# Nanobody designs against ribosome-binding factor A

The target was ribosome-binding factor A from Mycoplasmatota: MTNDINHARKTSLLLKLIGDSFYELQDFNVTNVAINDVTLTLDGSYAKVYVTFFKDKARYLEKLQKMSPFIRSVVARNWNYKKLPELEFIIDTVEPEASRIEKILKDIKD

The starting nanobody, numbered sequentially along its chain, was: EVQLVESGGGLVQPGGSLRLSCAASRFLFFFDYLYWVRQAPGKGLEWVSEIGSRNGNKKYPDSVKGRFTISRDNAKNTLYLQMNSLRPEDTAVYYCAALEVFSRGGEIGSKSYRGQGTLVTVSS

Structure prediction before any mutation:
């Protein structure tokens, strides 16, 4: 319980700092992007950043991935933990349940 | 290397209960969805539970709904399946499985993982 709370606080700070970094990107309309969620590994080495774009999803996602080292440098300014995670930006989609289950059953079949 | 290792299978009488565990070699929220699936002798794979890593939403097919409960302990990187009111038709090898969603080159992809399984036998 205490470790879960501390991890949630760390993850919330990461989400805030990533969002703040978007204002420092050139040719990037911040009103086109929302961060829906961030998941952070317990060792702090890796984070998935779930985003939604109102338009130009592929282009904006590519931009965020390309600018990940810059975003990490901005986040680092106010990150008070030892390890700064690598970031992966993922379009946050609602995939139909049937599609997910069909895929897992096909993929794990021996 | 991702590893999922199931345990807790065994012989149980009809009406009994059993709890399966799945230890993951990676943090559970590395995966987007976690599953229990099973394969009865001579039959194909059947999913029996799903939990979303982010939202914690749990889903079950009608065949086990109300009897089986999926849960997890993120601190221990362990997924659980509590099986109650077991029936002979629940006899199967049970596998822990996971789906990882990722984005590369502007495209969304996914990768699936499975353990080696644990045998549950429900017999008088």
């Amino acid at each position: 319980m205490t470790n879960d709370i501390n991890h949630a606080r760390k993850t919330s700070l990461l989400l805030k700092l990533i969002g703040d970094s978007f204002y420092e990107l050139q040719d990037f309309n911040v009103t086109n992007v929302a961060i829906n969620d961030v998941t952070l590994t317990l060792d702090g080495s890796y984070a998935k950043v779930y985003v939604t774009f109102f338009k130009d999803k592929a282009r904006y996602l590519e931009k965020l991935q390309k600018m990940s080292p810059f975003i990490r440098s901005v986040v680092a300014r106010n990150w008070n933990y030892k390890k700064l995670p690598e970031l992966e930006f993922i379009i946050d989609t609602v995939e139909p349940e049937a599609s997910r289950i069909e895929k897992i059953l096909k993929d794990i079949k021996d | 290397e991702v590893q999922l290792v199931e345990s807790g299978g065994g012989l149980v009488q009809p009406g009994g209960s059993l709890r399966l565990s799945c230890a993951a070699s990676r943090f559970l929220f590395f995966f987007d969805y976690l599953y229990w699936v099973r394969q009865a002798p001579g039959k194909g794979l059947e999913w029996v539970s799903e939990i979303g890593s982010r939202n914690g939403n749990k889903k079950y097919p009608d065949s086990v709904k109300g009897r089986f409960t999926i849960s997890r302990d993120n601190a221990k990187n362990t997924l659980y399946l509590q099986m109650n009111s077991l029936r002979p038709e629940d006899t199967a090898v049970y596998y822990c499985a996971a789906l990882e969603v990722f984005s590369r080159g502007g495209e969304i992809g996914s990768k699936s993982y499975r353990g080696q399984g644990t045998l549950v036998t429900v017999s008088s």

All structures and binding effects described here were predicted by computation, not measured.

## CDR1 and the target's strands

With D32W, the complex was predicted to hold together less tightly than with the starting design. Binder Asp32 in CDR1 had formed a salt bridge with target Lys48 and a hydrogen bond with target Tyr50. The variant could not be placed reliably, perhaps because a bulky, neutral indole could not replace the carboxylate. The start remained the working design, the basis for the next change.

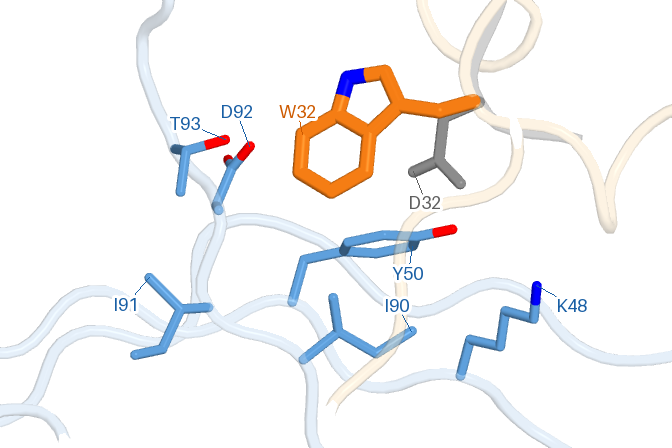
D32W near target Lys48 and Tyr50, with the old side chain in gray, the new one in orange and target residues in blue. The close-ups each come from a single predicted structure, whose polar contacts are dashed; the discussion ignores those that don't recur across predictions.

The F29L variant was expected to bind far more tightly than the working design, and replaced it. Both phenylalanine and leucine at this CDR1 position rested against target Thr39, so the contacts did not explain the gain. The smaller, branched side chain may simply have fitted the strand better.

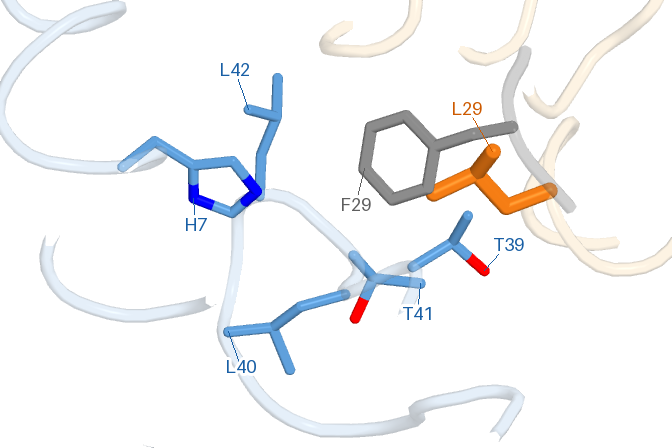
F29L beside target Thr39, Leu40, Thr41 and Leu42.

## Along the target's C-terminal region

Judged against the working design, the I108S/S112R variant had a firmer predicted hold, and both CDR3 changes were carried forward. Binder Ile108 had lain against target Ile91 and Thr93, whereas serine hydrogen-bonded to the Ile91 backbone. Binder Ser112 had hydrogen-bonded to target Asp107; the longer arginine instead bonded to the backbone of target Lys103 and Lys106 and leaned on Ile104. Among other shifts, binder Tyr35 gained a hydrogen bond to target Arg100. The new backbone bonds plausibly helped, but neither change was tested alone.

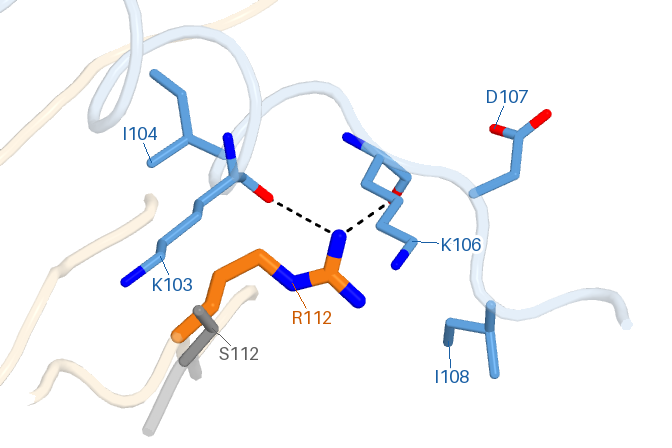
S112R with target Lys103, Ile104, Lys106 and Asp107.

For L99A, the computed effect on binding was a large decrease. Binder Leu99 in CDR3 had sat against Arg100 and Ile104 on the target's helix, while alanine made no lasting contact. A methyl group was probably too short to cover that surface, and leucine stayed.

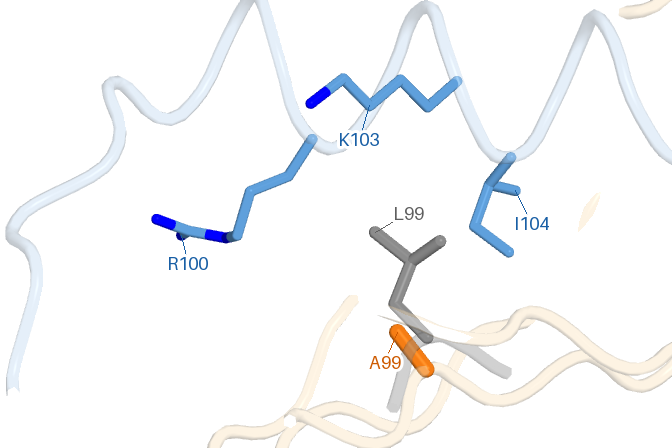
L99A facing target Arg100, Lys103 and Ile104.

S108K/S110D was predicted to strongly disfavor complex formation and was dropped. In CDR3, Lys108 lost the serine's bond to the backbone of target Ile91 and found no stable partner. Binder Ser110 had hydrogen-bonded to target Glu95 and Lys103; aspartate formed a salt bridge with the lysine but brought a negative charge close to the glutamate. The lost bond, the repulsion or both may have outweighed the new pairing.

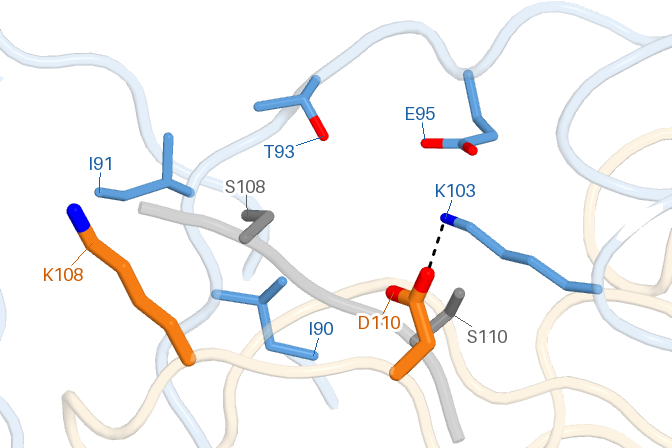
S108K/S110D near target Ile91, Glu95 and Lys103.

Y35V pushed modelled binding sharply downward, so tyrosine was retained. Binder Tyr35 in CDR1 had hydrogen-bonded to target Arg100 and touched Ile104, whereas valine touched target Leu105 instead. Binder Tyr33 also left target Arg100 for Glu97 and Ile101. Without the reach and hydroxyl of Tyr35, the binder seemed to sit differently on the helix.

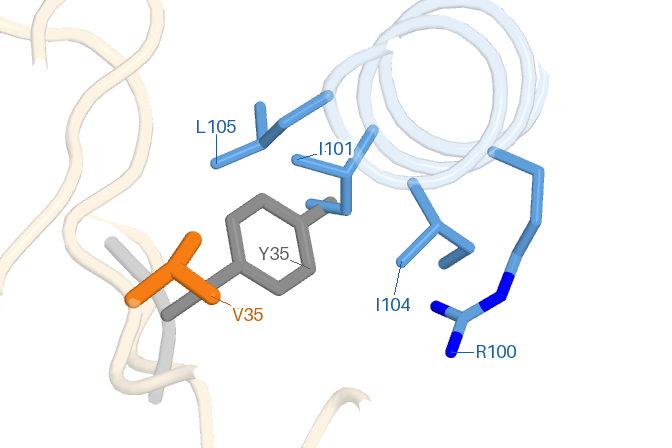
Y35V with target Arg100, Ile101, Ile104 and Leu105.

## CDR1 beside the target's Thr41 loop

The complex with the L29F variant was predicted to be less tight than that with the working design. By this stage, binder Leu29 touched target Thr39 and Thr41, and its backbone hydrogen-bonded to target Lys48. Restoring phenylalanine left only the Thr39 contact, again suggesting that the ring fitted less well. Leucine was kept.

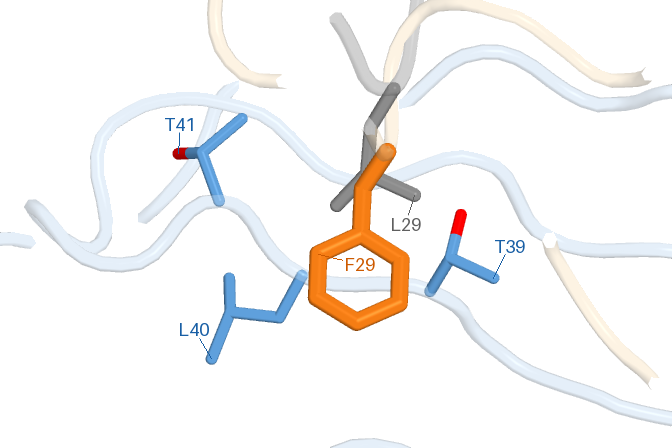
L29F beside target Thr39, Leu40 and Thr41.

The F27L variant was expected to bind far less tightly than the working design and was set aside. Binder Phe27 had spanned target Thr41 and Asp43, but leucine reached only Thr41. The hydrogen bonds from binder Leu29 to target Lys48 and from binder Tyr35 to target Arg100 also disappeared. Here a broad ring may have helped seat CDR1.

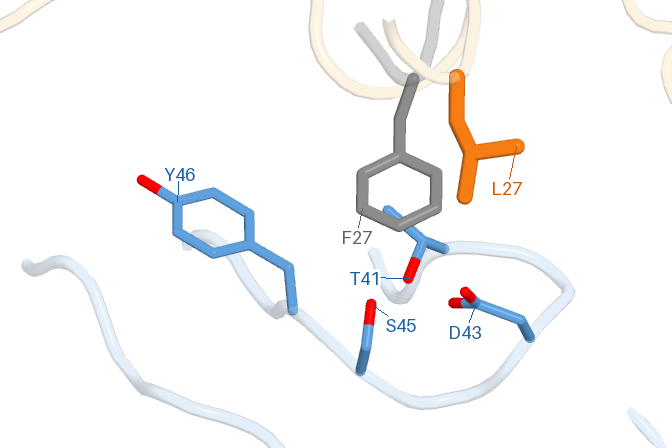
F27L near target Thr41, Asp43, Ser45 and Tyr46.

## The salt bridges and the CDR3 loop

Compared with the working design, E50Y had a much looser predicted hold and was not kept. Binder Glu50 in CDR2 had formed a salt bridge with target Arg100. With tyrosine, no dependable binding arrangement emerged, plausibly because the arginine had lost its negative partner.

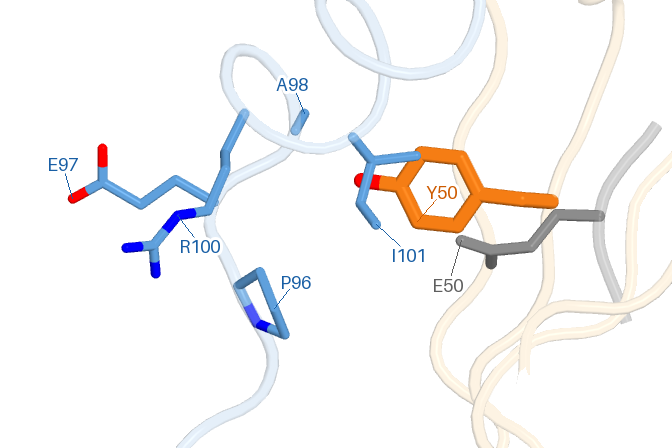
E50Y with target Glu97, Arg100 and Ile101.

For G106I/R112F, the prediction was a steep fall in binding. In CDR3, Gly106 had only grazed target Lys57, Ala58, Leu61 and Ile91, while Arg112 had bonded to the backbone of target Lys103 and Lys106. Isoleucine may have restricted the loop, and a phenyl ring could not supply the arginine's hydrogen bonds. The variant's placement was uncertain, and the two effects could not be separated.

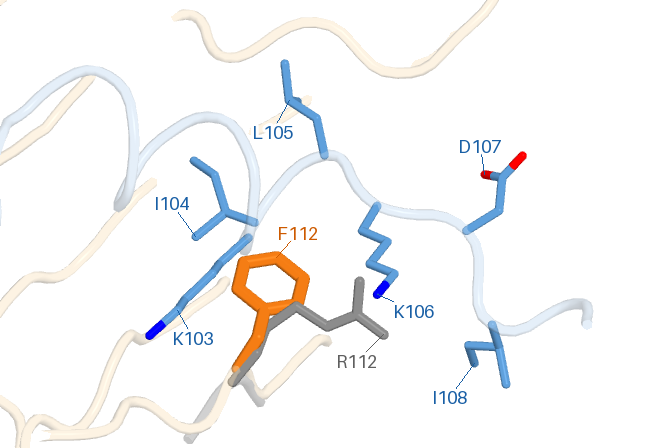
R112F near target Lys103, Ile104 and Lys106, with the variant laid onto the earlier design's pose.

D32F/S103T was computed to heavily disfavor complex formation, and no trustworthy structure emerged. The first change removed the carboxylate that engaged target Lys48 and Tyr50. The second added a methyl group to binder Ser103 in CDR3, which had nestled against target Leu61, Ile90 and Ile91, bonding to the Ile91 backbone and, through its own backbone, to target Gln65. Lost charge, crowding or both could have been responsible.

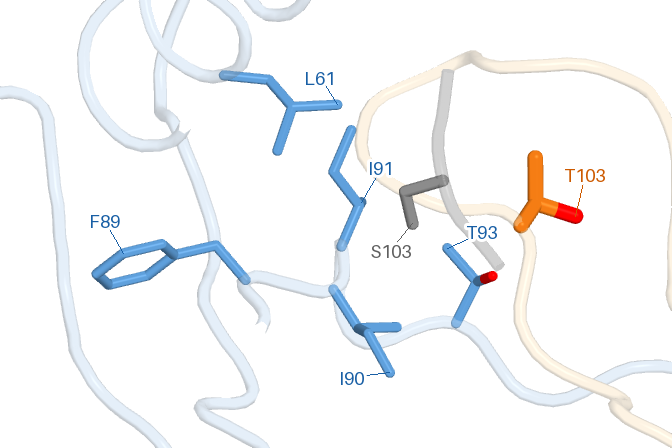
S103T near target Leu61, Ile90 and Ile91, with the variant superimposed on the earlier design's pose.

G106F drove predicted binding far below that of the working design. Where the binder's glycine had brushed the target, phenylalanine made no persistent contact, and binder Leu29 and Tyr35 lost their hydrogen bonds to the target. Glycine may have allowed a CDR3 shape that larger residues could not easily adopt.

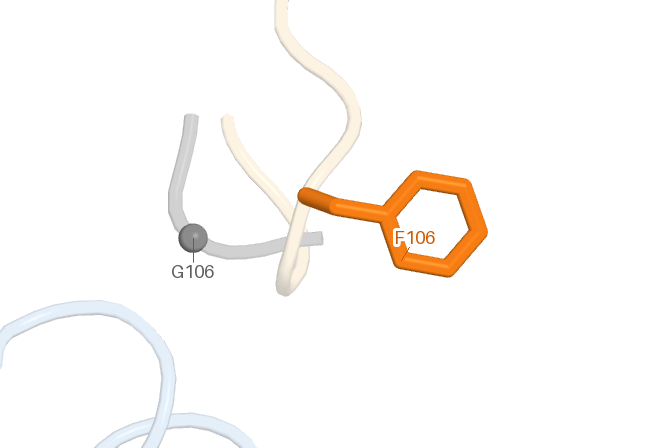
G106F with the old binder laid onto the new pose and no target residue close enough to be drawn.

The complex with the S103R variant was modelled as far less tight than that with the working design. The binder's small serine had fitted among target Leu61, Ile90 and Ile91, whereas the arginine variant had no well-defined position. A long, charged side chain probably did not suit this snug, largely hydrophobic site.

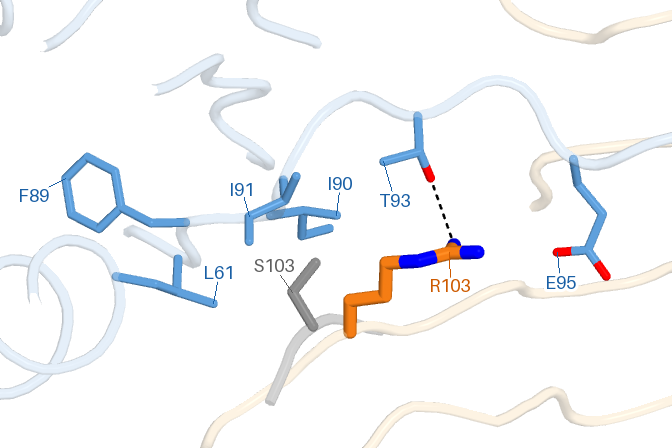
S103R with target Leu61, Phe89, Ile90 and Ile91.

The E50A variant was expected to bind much more weakly than the working design. Alanine removed the binder's salt bridge to target Arg100, and the complex could not be modelled with confidence. Since a small replacement and a large one had both fared badly, the missing charge was a likelier cause than crowding.

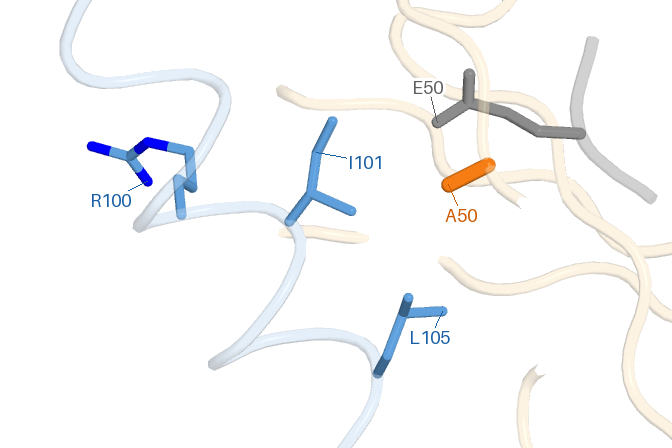
E50A near target Arg100, Ile101 and Leu105.

## The CDRs across the helix and strands

Set against the working design, the Y33F variant's predicted hold was neither noticeably firmer nor looser. Either ring at this CDR1 position lay against target Arg100, suggesting that the hydroxyl contributed little. The working design kept its tyrosine.

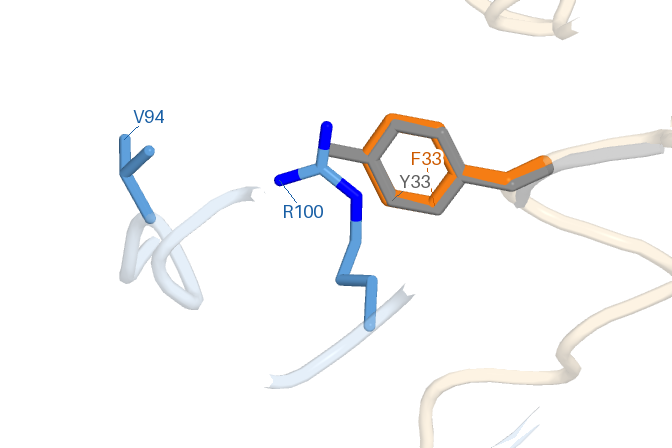
Y33F beside target Val94 and Arg100.

For R54F/G106N, computed binding showed a large decrease, with no reliable placement. Binder Arg54 in CDR2 had formed salt bridges with target Asp37 and Asp92 and rested on target Tyr50. Phenylalanine could not pair with those acids, while asparagine replaced the flexible CDR3 glycine that had skimmed the target. Either change could have caused the loss.

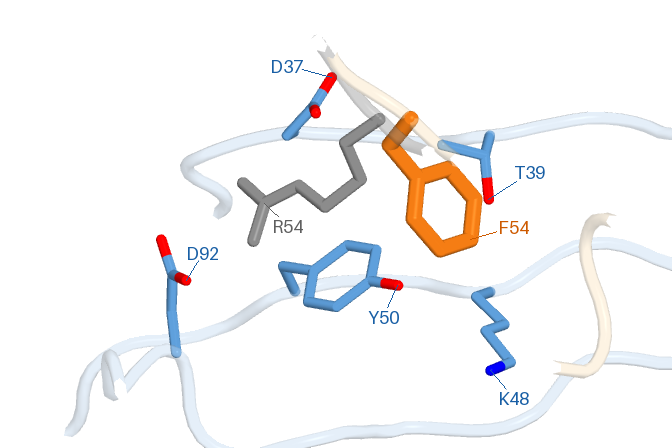
R54F near target Asp37, Tyr50 and Asp92, with the variant overlaid on the earlier design's pose.

Y33I was predicted to work strongly against complex formation. Binder Tyr33 had lain against target Arg100, but with isoleucine the binding geometry was uncertain. Given that phenylalanine was tolerated, this pointed to a need for a flat aromatic face against the arginine, which a branched aliphatic side chain lacked.

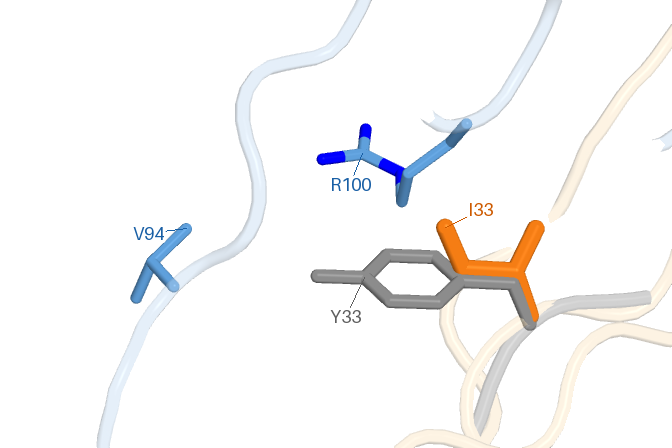
Y33I beside target Val94 and Arg100, with the variant laid onto the earlier design's pose.

F30L pushed predicted binding upward and entered the working design. Binder Phe30 in CDR1 had offered only a hydrogen bond from its backbone to target Lys48. Leucine kept that bond and also settled against target Thr41, Tyr46 and Lys48. Neighboring binder Leu29 gained contact with target Leu42 but lost its own bond to Lys48, and binder Val37 lost contact with target Ile104. The closer fit of leucine apparently outweighed those losses.

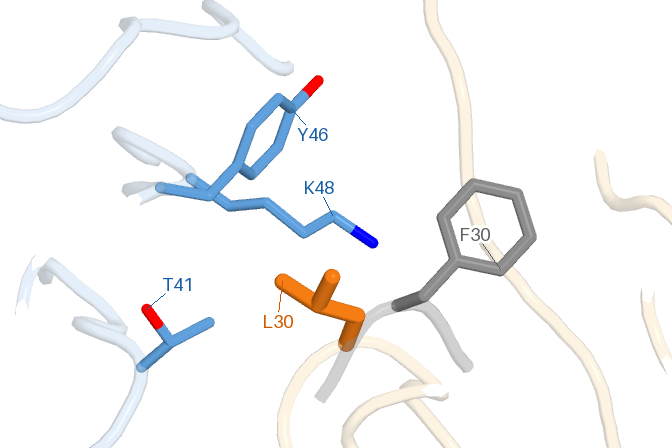
F30L with target Thr41, Tyr46 and Lys48.

## The interface as a whole

The best design overall carried F29L/F30L/I108S/S112R. Its interface was modelled with confidence, and it was predicted to bind far more tightly than the start.

Its sequence was: EVQLVESGGGLVQPGGSLRLSCAASRFLLLFDYLYWVRQAPGKGLEWVSEIGSRNGNKKYPDSVKGRFTISRDNAKNTLYLQMNSLRPEDTAVYYCAALEVFSRGGESGSKRYRGQGTLVTVSS

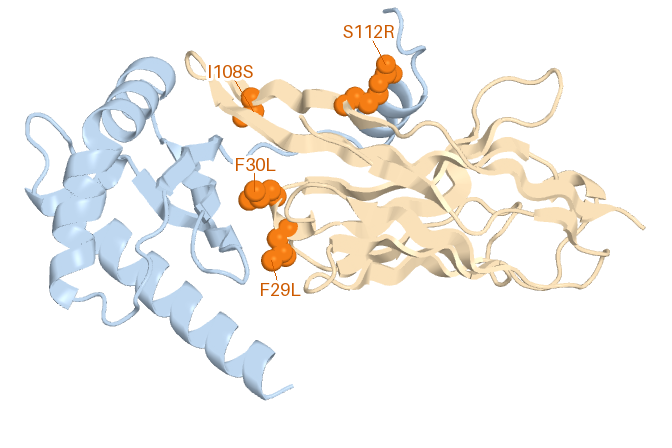
The whole final complex, with the target in pale blue, the binder in pale orange and the side chains that differ from the start as orange spheres.

Against the target's strands and Thr41 loop, the predictions favored leucine at binder positions 29 and 30 but phenylalanine at 27. They also favored complementary charges: binder Asp32 opposite target Lys48, and binder Glu50 opposite target Arg100. Binder Arg54, facing target Asp37 and Asp92, probably belonged with these, although it was never changed alone.

Along the target's C-terminal helix, the preferred binder had an aromatic ring at 33, tyrosine at 35 and leucine at 99, together covering target Arg100 and Ile104. Elsewhere in CDR3, the predictions favored the small Ser103 and Gly106, plus the pair Ser108 and Arg112, which hydrogen-bonded to the target's backbone.

On the binder, they argued against removing the acids at 32 and 50, shrinking the side chains at 27, 35 and 99, losing the ring at 33, adding bulk at 103 or 106, and combining lysine at 108 with aspartate at 110.